Nanobody recognition of a TRM11 family methyltransferase

An asparagine, polar among largely hydrophobic neighbours, stands out on a strand of the TRM11 family SAM-dependent methyltransferase from Vulcanisaeta. That strand and a nearby helix make up most of the site considered here. All structures and changes in binding come from a computational model, and none is measured.

Target sequence: MDSIATDPPYNRLSISDIDLDTFYRKLAEEAYRVLRSRGYIAFSHPTYVDSLDWFLNVGFELVANGLQYVHGSLTRIIYVFRKP

Starting nanobody (VHH): QVQLVESGGGSVQAGGSLRLSCAASGTISDLGMVGWFRQAPGKEREGVAALLIRLGKTYYADSVKGRFTVSLDNAKNTVYLQMNSLKPEDTALYYCAAGDRARGGALEPERYDYWGQGTQVTVSA

In silico complex, binder last:
């Protein structure tokens, strides 16, 4: 698989975010398994989610990142990782 | 290729401070990460501090957290290690290292592509 672009789920109204950490850990593991060498994954999530070390620790290299201000209190971080 | 030259080492009494500098021959902002490592006589080289350049994310060995700070001055193309509250156990040859890519294991020497020659830090009791 050459690339993955995804907008993974995040918590809304009354929903616990207890599964978000597990979700991004599993995303990192599965994306690394299915992407070919030199494949990319790009995604975004709210800044209160911490995905960085999950992706680095499975073997991805950080290629790019950015911030997006959506509305007042909502900011998203965008990541692009590469499988070496 | 990137050449790295450390400076700022020296002798200091316990409790003192030193600032190490690492000058790079290439544009340091084009690199993925930089790190500081140290090796005491008879010991393996160990990671001290590292910086993922794009994000500014820092990593520190537990033994130096709160005392050492890694930083980057893009204008001077130089990485710094500010070392405060120095202890005799900090005595070592300190190396600057850089990697082309931002990789996990930022305190692991095997993740780095370029190395300086080292600068000696000696902390007397």
């Amino acid at each position: 698989m050459d690339s993955i672009a995804t907008d993974p789920p995040y918590n809304r109204l009354s929903i616990s975010d207890i599964d978000l950490d597990t979700f991004y850990r599993k995303l990192a593991e599965e994306a690394y398994r299915v992407l070919r060498s030199r494949g990319y994954i790009a995604f975004s999530h709210p800044t209160y989610v911490d995905s960085l070390d999950w992706f680095l620790n499975v073997g991805f290299e950080l290629v790019a990142n950015g911030l997006q201000y959506v509305h007042g209190s909502l900011t998203r971080i965008i990541y692009v990782f590469r499988k070496p | 290729q990137v050449q790295l030259v450390e400076s700022g080492g020296g002798s200091v009494q316990a409790g003192g401070s030193l600032r190490l500098s690492c000058a790079a021959s290439g544009t340091i902002s084009d690199l993925g990460m930089v790190g500081w490592f140290r090796q005491a006589p008879g010991k393996e080289r160990e990671g001290v501090a590292a910086l993922l350049i794009r994000l500014g994310k820092t990593y520190y060995a537990d033994s130096v957290k709160g005392r050492f700070t890694v930083s980057l001055d893009n204008a001077k193309n130089t990485v710094y290690l500010q070392m405060n509250s120095l202890k005799p156990e900090d005595t070592a040859l300190y190396y600057c290292a850089a990697g082309d890519r931002a990789r996990g294991g930022a305190l692991e020497p095997e993740r780095y592509d370029y190395w300086g020659q080292g600068t000696q830090v000696t902390v007397s009791a």

Residues are numbered sequentially along each chain, not by an antibody scheme. Every edit is to the binder, and each candidate is made from and compared with the incumbent, the best design so far.

1. With isoleucine in place of Leu55 in CDR2, predicted affinity rises. Both side chains rest against target Leu52, Leu62, Asn65 and Tyr79, so the contacts do not explain the gain, though earlier branching may suit this mostly hydrophobic patch. The edit is kept.

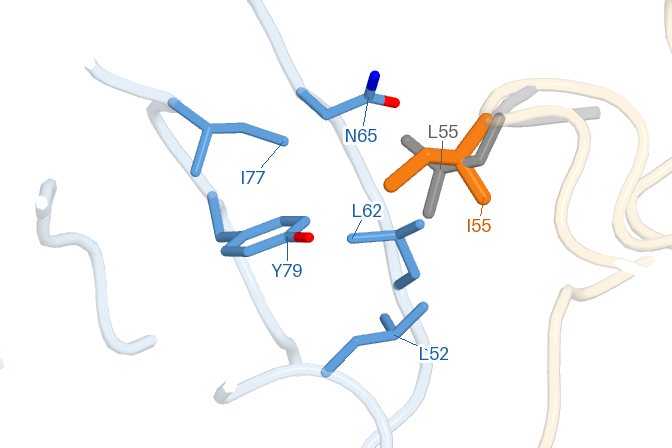
Isoleucine in place of Leu55 near target Leu52, Leu62, Asn65 and Tyr79, with the old side chain gray, the new one orange and target residues blue. Throughout, dashed lines are the polar contacts of just the one model drawn; the description keeps to bonds found in a majority of the models.

2. This candidate has lysine in place of Tyr59 in CDR2, with leucine for Arg101, aspartate for Ala102 and tyrosine for Gly104 in CDR3. The predicted effect is strongly negative, and no reliable binding mode emerges. The edits remove the side chains that hydrogen-bond to target Asp53 and pair with Glu61, and put a charge beside Leu62. Any of these could contribute.

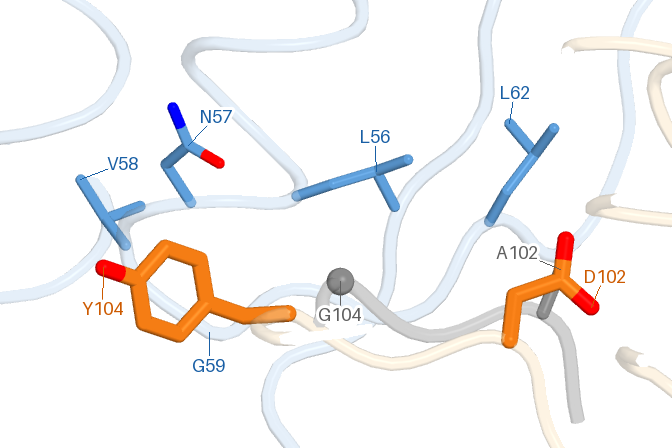
Tyrosine for Gly104 and aspartate for Ala102, near target Leu56, Asn57 and Leu62.

3. Alanine in place of Gly104 in CDR3 is predicted to be deleterious. Glycine only grazes target Leu56 and Phe60, and the alanine variant cannot be placed with confidence. In this setting the loop may need glycine's flexibility.

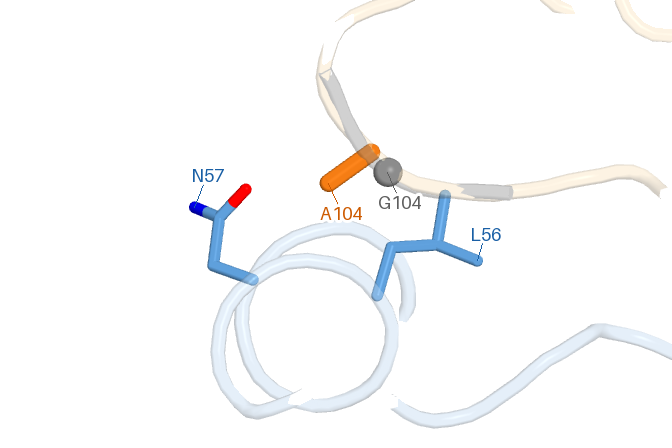
Alanine in place of Gly104, near target Leu56 and Asn57.

4. Glutamine in place of Arg54 in CDR2 gives a candidate predicted to bind more tightly. Arginine hydrogen-bonds to the backbone of target Val63 and lies against Ala64 and Asn65, whereas glutamine merely brushes Asn65. Reduced contact does not explain a gain, but burying a charge against this uncharged stretch may be costly. Gln54 joins the incumbent.

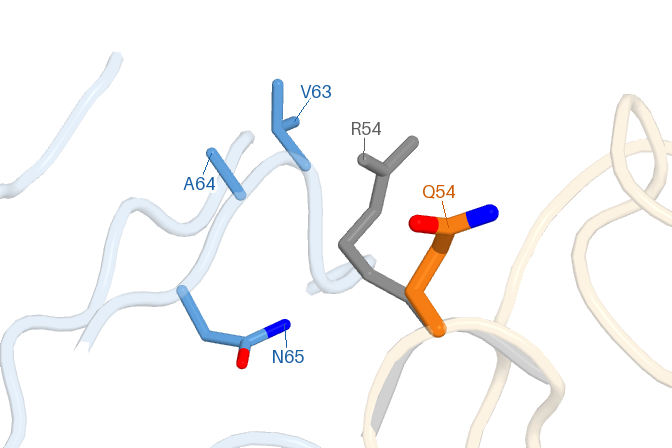
Glutamine in place of Arg54, beside target Val63, Ala64 and Asn65.

5. CDR2 takes arginine in place of Leu52, phenylalanine for Ile55 and isoleucine for Tyr59, while CDR3 takes serine for Gly104. Predicted affinity falls sharply, and the model finds no convincing complex. A charge near target Leu56, a ring crowding Tyr79 and the loss of the hydroxyl that bonds to Asp53 are all possible causes.

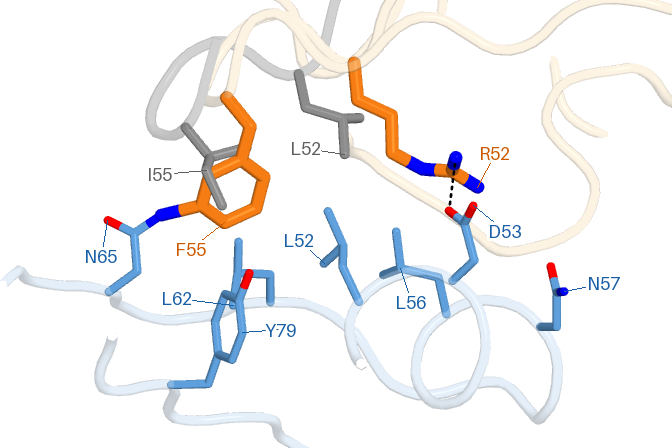
Phenylalanine for Ile55 and arginine for binder Leu52, near target Leu52, Leu56, Asn65 and Tyr79.

6. Leucine in place of Gly32 in CDR1 has a strongly negative predicted effect. Glycine makes no lasting contact with the target, and the variant's position is uncertain. The surrounding loops, as they stand, may not accommodate the larger side chain.

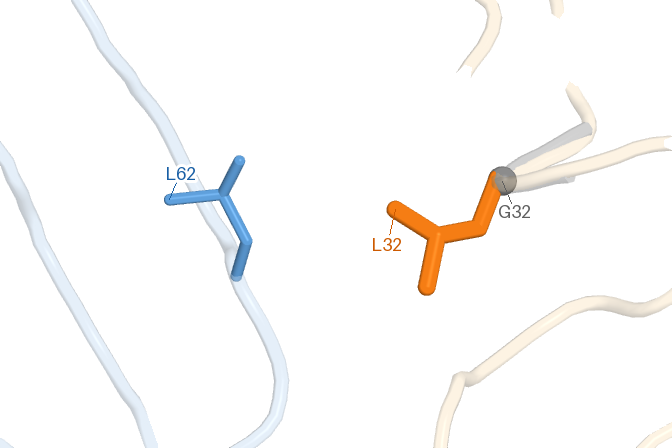
Leucine in place of Gly32 near target Leu62, with the variant laid onto the earlier design's pose.

7. Alanine in place of Gly104 returns, now alongside Gln54, and the candidate is predicted to bind much more weakly. The new methyl group meets target Leu56, but binder Ile55 loses Tyr79. A local gain in CDR3 seems to shift CDR2 out of position.

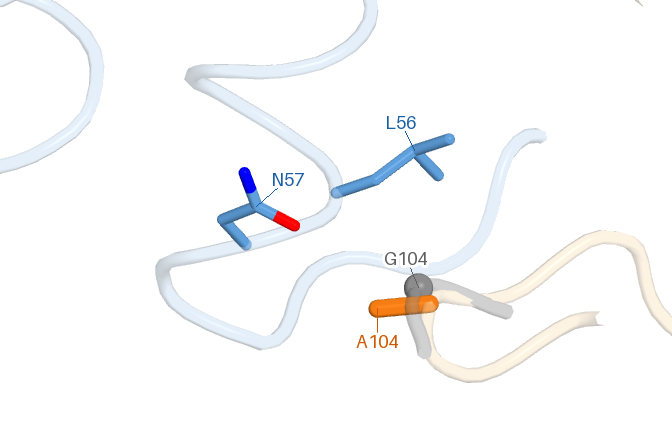
Alanine in place of Gly104, with target Leu56 and Asn57.

8. Leucine in place of Gly32 and alanine for Gly104 are combined with valine for Leu52 in CDR2 and valine for Ala102 in CDR3. The predicted effect is positive, and all four edits are carried forward. Leu32 lies along target Leu62, Val63 and Ala64. Val102 keeps alanine's backbone hydrogen bond to Leu62 and adds side-chain contact with it and Leu56, which Ala104 also meets. Val52 lightly touches target Leu52, Leu62 and Asn65, where its predecessor skimmed Leu56.

   The rest of the interface adjusts. The backbone of binder Ile53 bonds to Asn65, Lys57 pairs with Asp50, and Ile55 trades target Leu52 and Leu62 for Ile77, while Arg103 loses its salt bridge to Glu61. Since Leu32 and Ala104 were each unfavorable alone, the edits probably cooperate, and none can be credited separately.

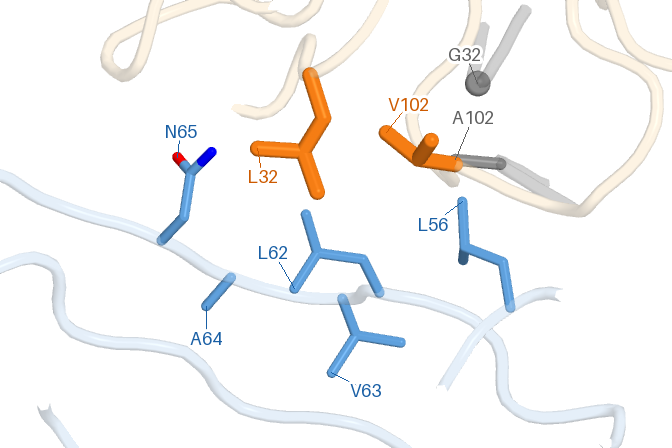
Valine for Ala102 and leucine for Gly32, near target Leu56 and the strand from Leu62 to Asn65.

9. With phenylalanine in place of Leu32, predicted affinity falls steeply. The ring keeps target Val63 and Ala64 but loses Leu62. Binder Ile53 also gives up its bond to Asn65, and Ile55 parts from Ile77, suggesting that the rigid ring displaces CDR2.

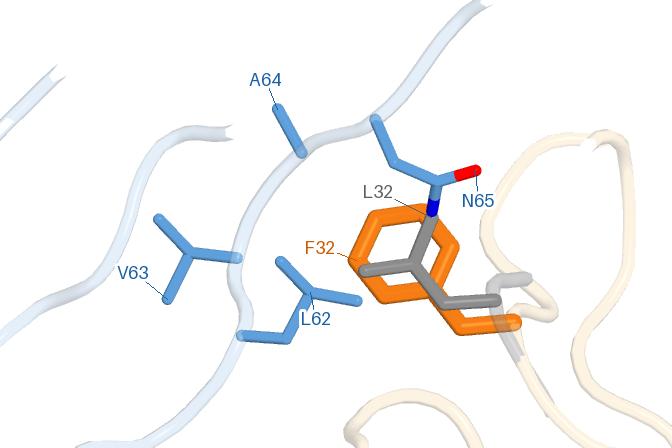
Phenylalanine in place of Leu32, beside target Leu62, Val63, Ala64 and Asn65.

10. Valine in place of Leu32, with asparagine for Asp100 and tyrosine for Arg103 in CDR3, is predicted to be strongly deleterious. Position 100 stays clear of the target, and tyrosine rests against Glu61 as arginine does. Valine, however, only brushes Asn65, and the Ile53 backbone bond disappears. It may be too short to replace leucine, although the edits are not separated.

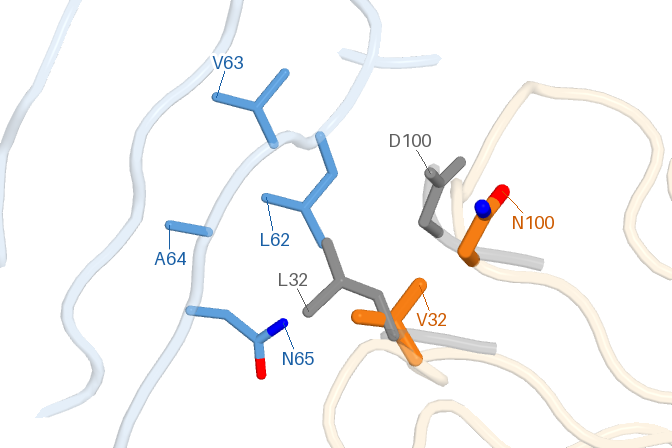
Valine for Leu32 and asparagine for Asp100, with target Leu62 through Asn65.

11. Starting residues are restored: glycine in place of Leu32, arginine for Gln54, leucine for Ile55 and glycine for Ala104. The candidate is predicted to bind more weakly. Arg54 hydrogen-bonds to target Asn65, and Leu55 exchanges Ile77 for target Leu52 and Leu62, but the Leu32 contacts and the Ile53 bond vanish and position 104 loosens from Leu56. Val52 and Val102 alone evidently cannot sustain the incumbent's arrangement.

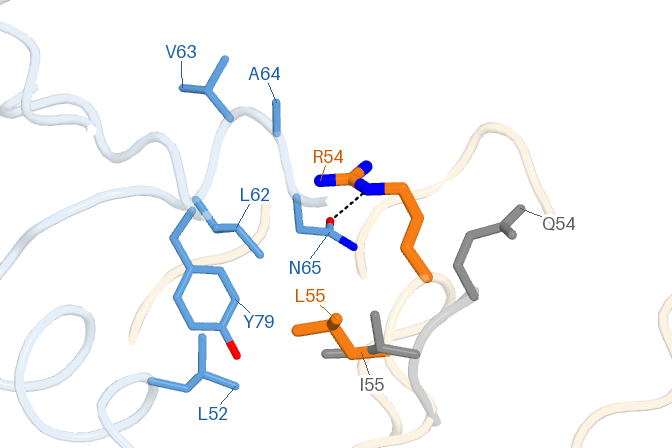
Leucine for Ile55 and arginine for Gln54 near target Leu62, Asn65 and Tyr79, with the old binder laid onto the new pose.

12. Valine in place of Ile55, asparagine for Lys57 and proline for Tyr59 alter CDR2, and glycine replaces Arg103 in CDR3. The predicted effect is strongly negative, with no dependable placement on the target. Asparagine cannot form lysine's salt bridges to target Asp50 and Asp53, and proline lacks tyrosine's hydroxyl. Leaving these acids without partners is a plausible cause.

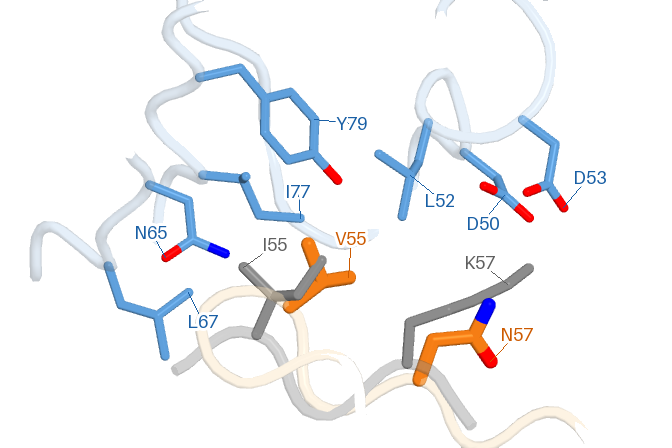
Valine for Ile55 and asparagine for Lys57 near target Asp50, Asp53, Ile77 and Tyr79, with the variant laid onto the earlier design's pose.

13. Tryptophan in place of Leu32 makes predicted affinity fall markedly. The indole contacts target Leu62 and Val63 but not Ala64. In CDR2, Ile53 and Gln54 lose Asn65, and Ile55 loses Ile77. As with phenylalanine, aromatic bulk appears to lever that loop away.

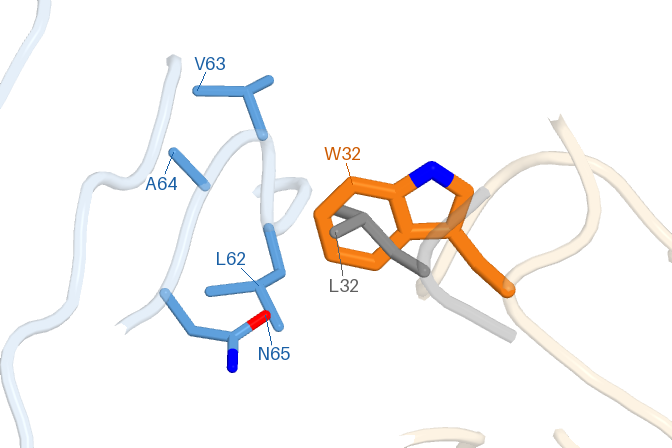
Tryptophan in place of Leu32, beside target Leu62 through Asn65.

14. Isoleucine in place of Met33 in CDR1, valine for Ile55 in CDR2 and alanine for Gly99 in CDR3 are together predicted to be beneficial. Val55 retains target Asn65, Ile77 and Tyr79 and adds a backbone hydrogen bond to Asn65, perhaps because a shorter side chain allows a closer approach. Arg101 lies less snugly on the strand but keeps its salt bridge to Glu61. Positions 33 and 99 make no steady contact, though they could shape the loops. This candidate becomes the incumbent.

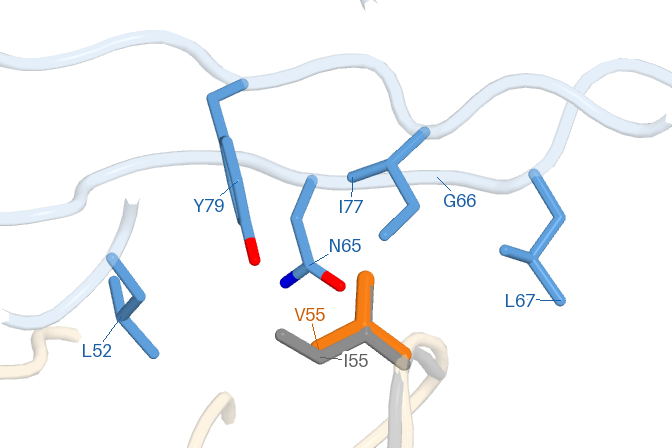
Valine in place of Ile55, near target Asn65, Ile77 and Tyr79.

15. Leucine in place of Ile53 in CDR2 is predicted to be neutral. Either residue bonds to target Asn65 through its backbone, which probably explains the tolerance. The incumbent keeps isoleucine.

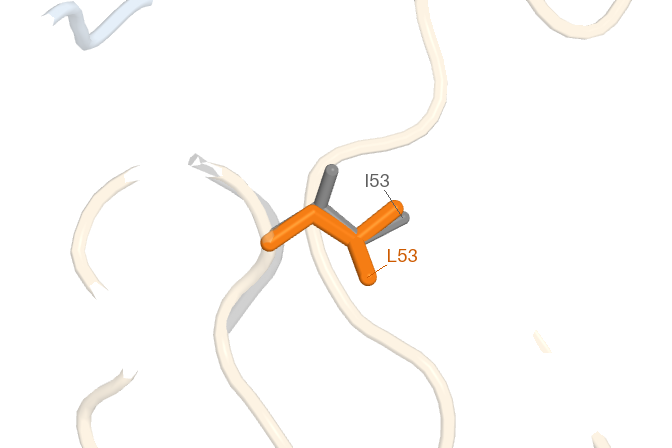
Leucine in place of Ile53, with no target residue close enough to be drawn.

16. Valine in place of Ile53 and leucine for Lys57 in CDR2 accompany leucine for Arg101 and tyrosine for Val102 in CDR3. Predicted affinity falls heavily, and the complex cannot be modelled reliably. The leucines cannot form salt bridges with target Asp50, Asp53 or Glu61, and tyrosine may be too large between Leu56 and Leu62. The individual contributions are unresolved.

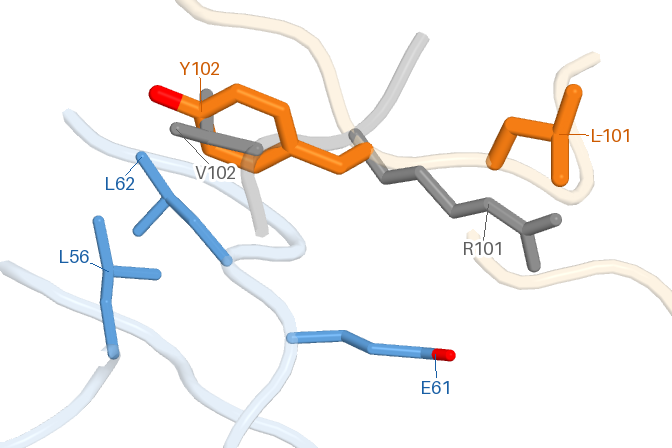
Tyrosine for Val102 and leucine for Arg101, near target Leu56, Glu61 and Leu62.

The best design overall is candidate 14, predicted to bind much more tightly than the starting nanobody, with a confidently modelled interface.

Final sequence: QVQLVESGGGSVQAGGSLRLSCAASGTISDLLIVGWFRQAPGKEREGVAALVIQVGKTYYADSVKGRFTVSLDNAKNTVYLQMNSLKPEDTALYYCAAADRVRAGALEPERYDYWGQGTQVTVSA

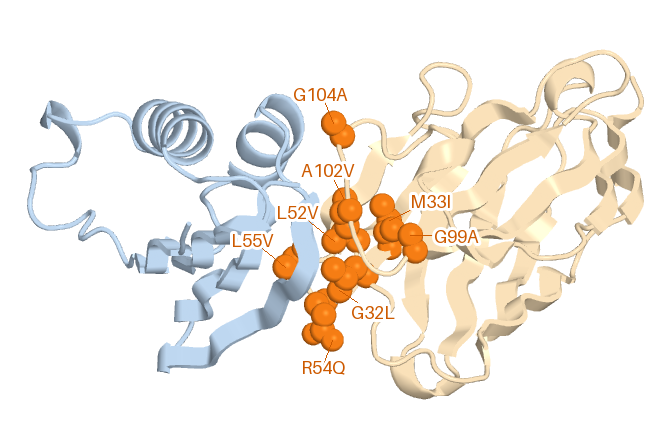
The final complex, with the target pale blue, the binder pale orange and side chains that differ from the start as orange spheres.

The predictions favor a binder that meets this target's strand with backbone hydrogen bonds, from binder positions 53 and 55 to target Asn65 and from position 102 to Leu62. Modest aliphatic side chains surround these bonds: Leu32 against target Leu62 and Val63, Val55 against Ile77 and Tyr79, and Val102 and Ala104 against Leu56. Leu32 and Ala104 are favored only in the combination that includes binder Val52 and Val102. Neutral glutamine is preferred to arginine at position 54.

The target's acids appear to want complementary partners: Lys57 for Asp50 and Asp53, Tyr59 for Asp53, and Arg101 for Glu61. Every candidate replacing any of these fares poorly, although always with other edits present. The predictions argue against stripping those partners, placing an aromatic ring at position 32, or adding bulk that pulls CDR2 away from target Asn65 and the hydrophobic patch beside it.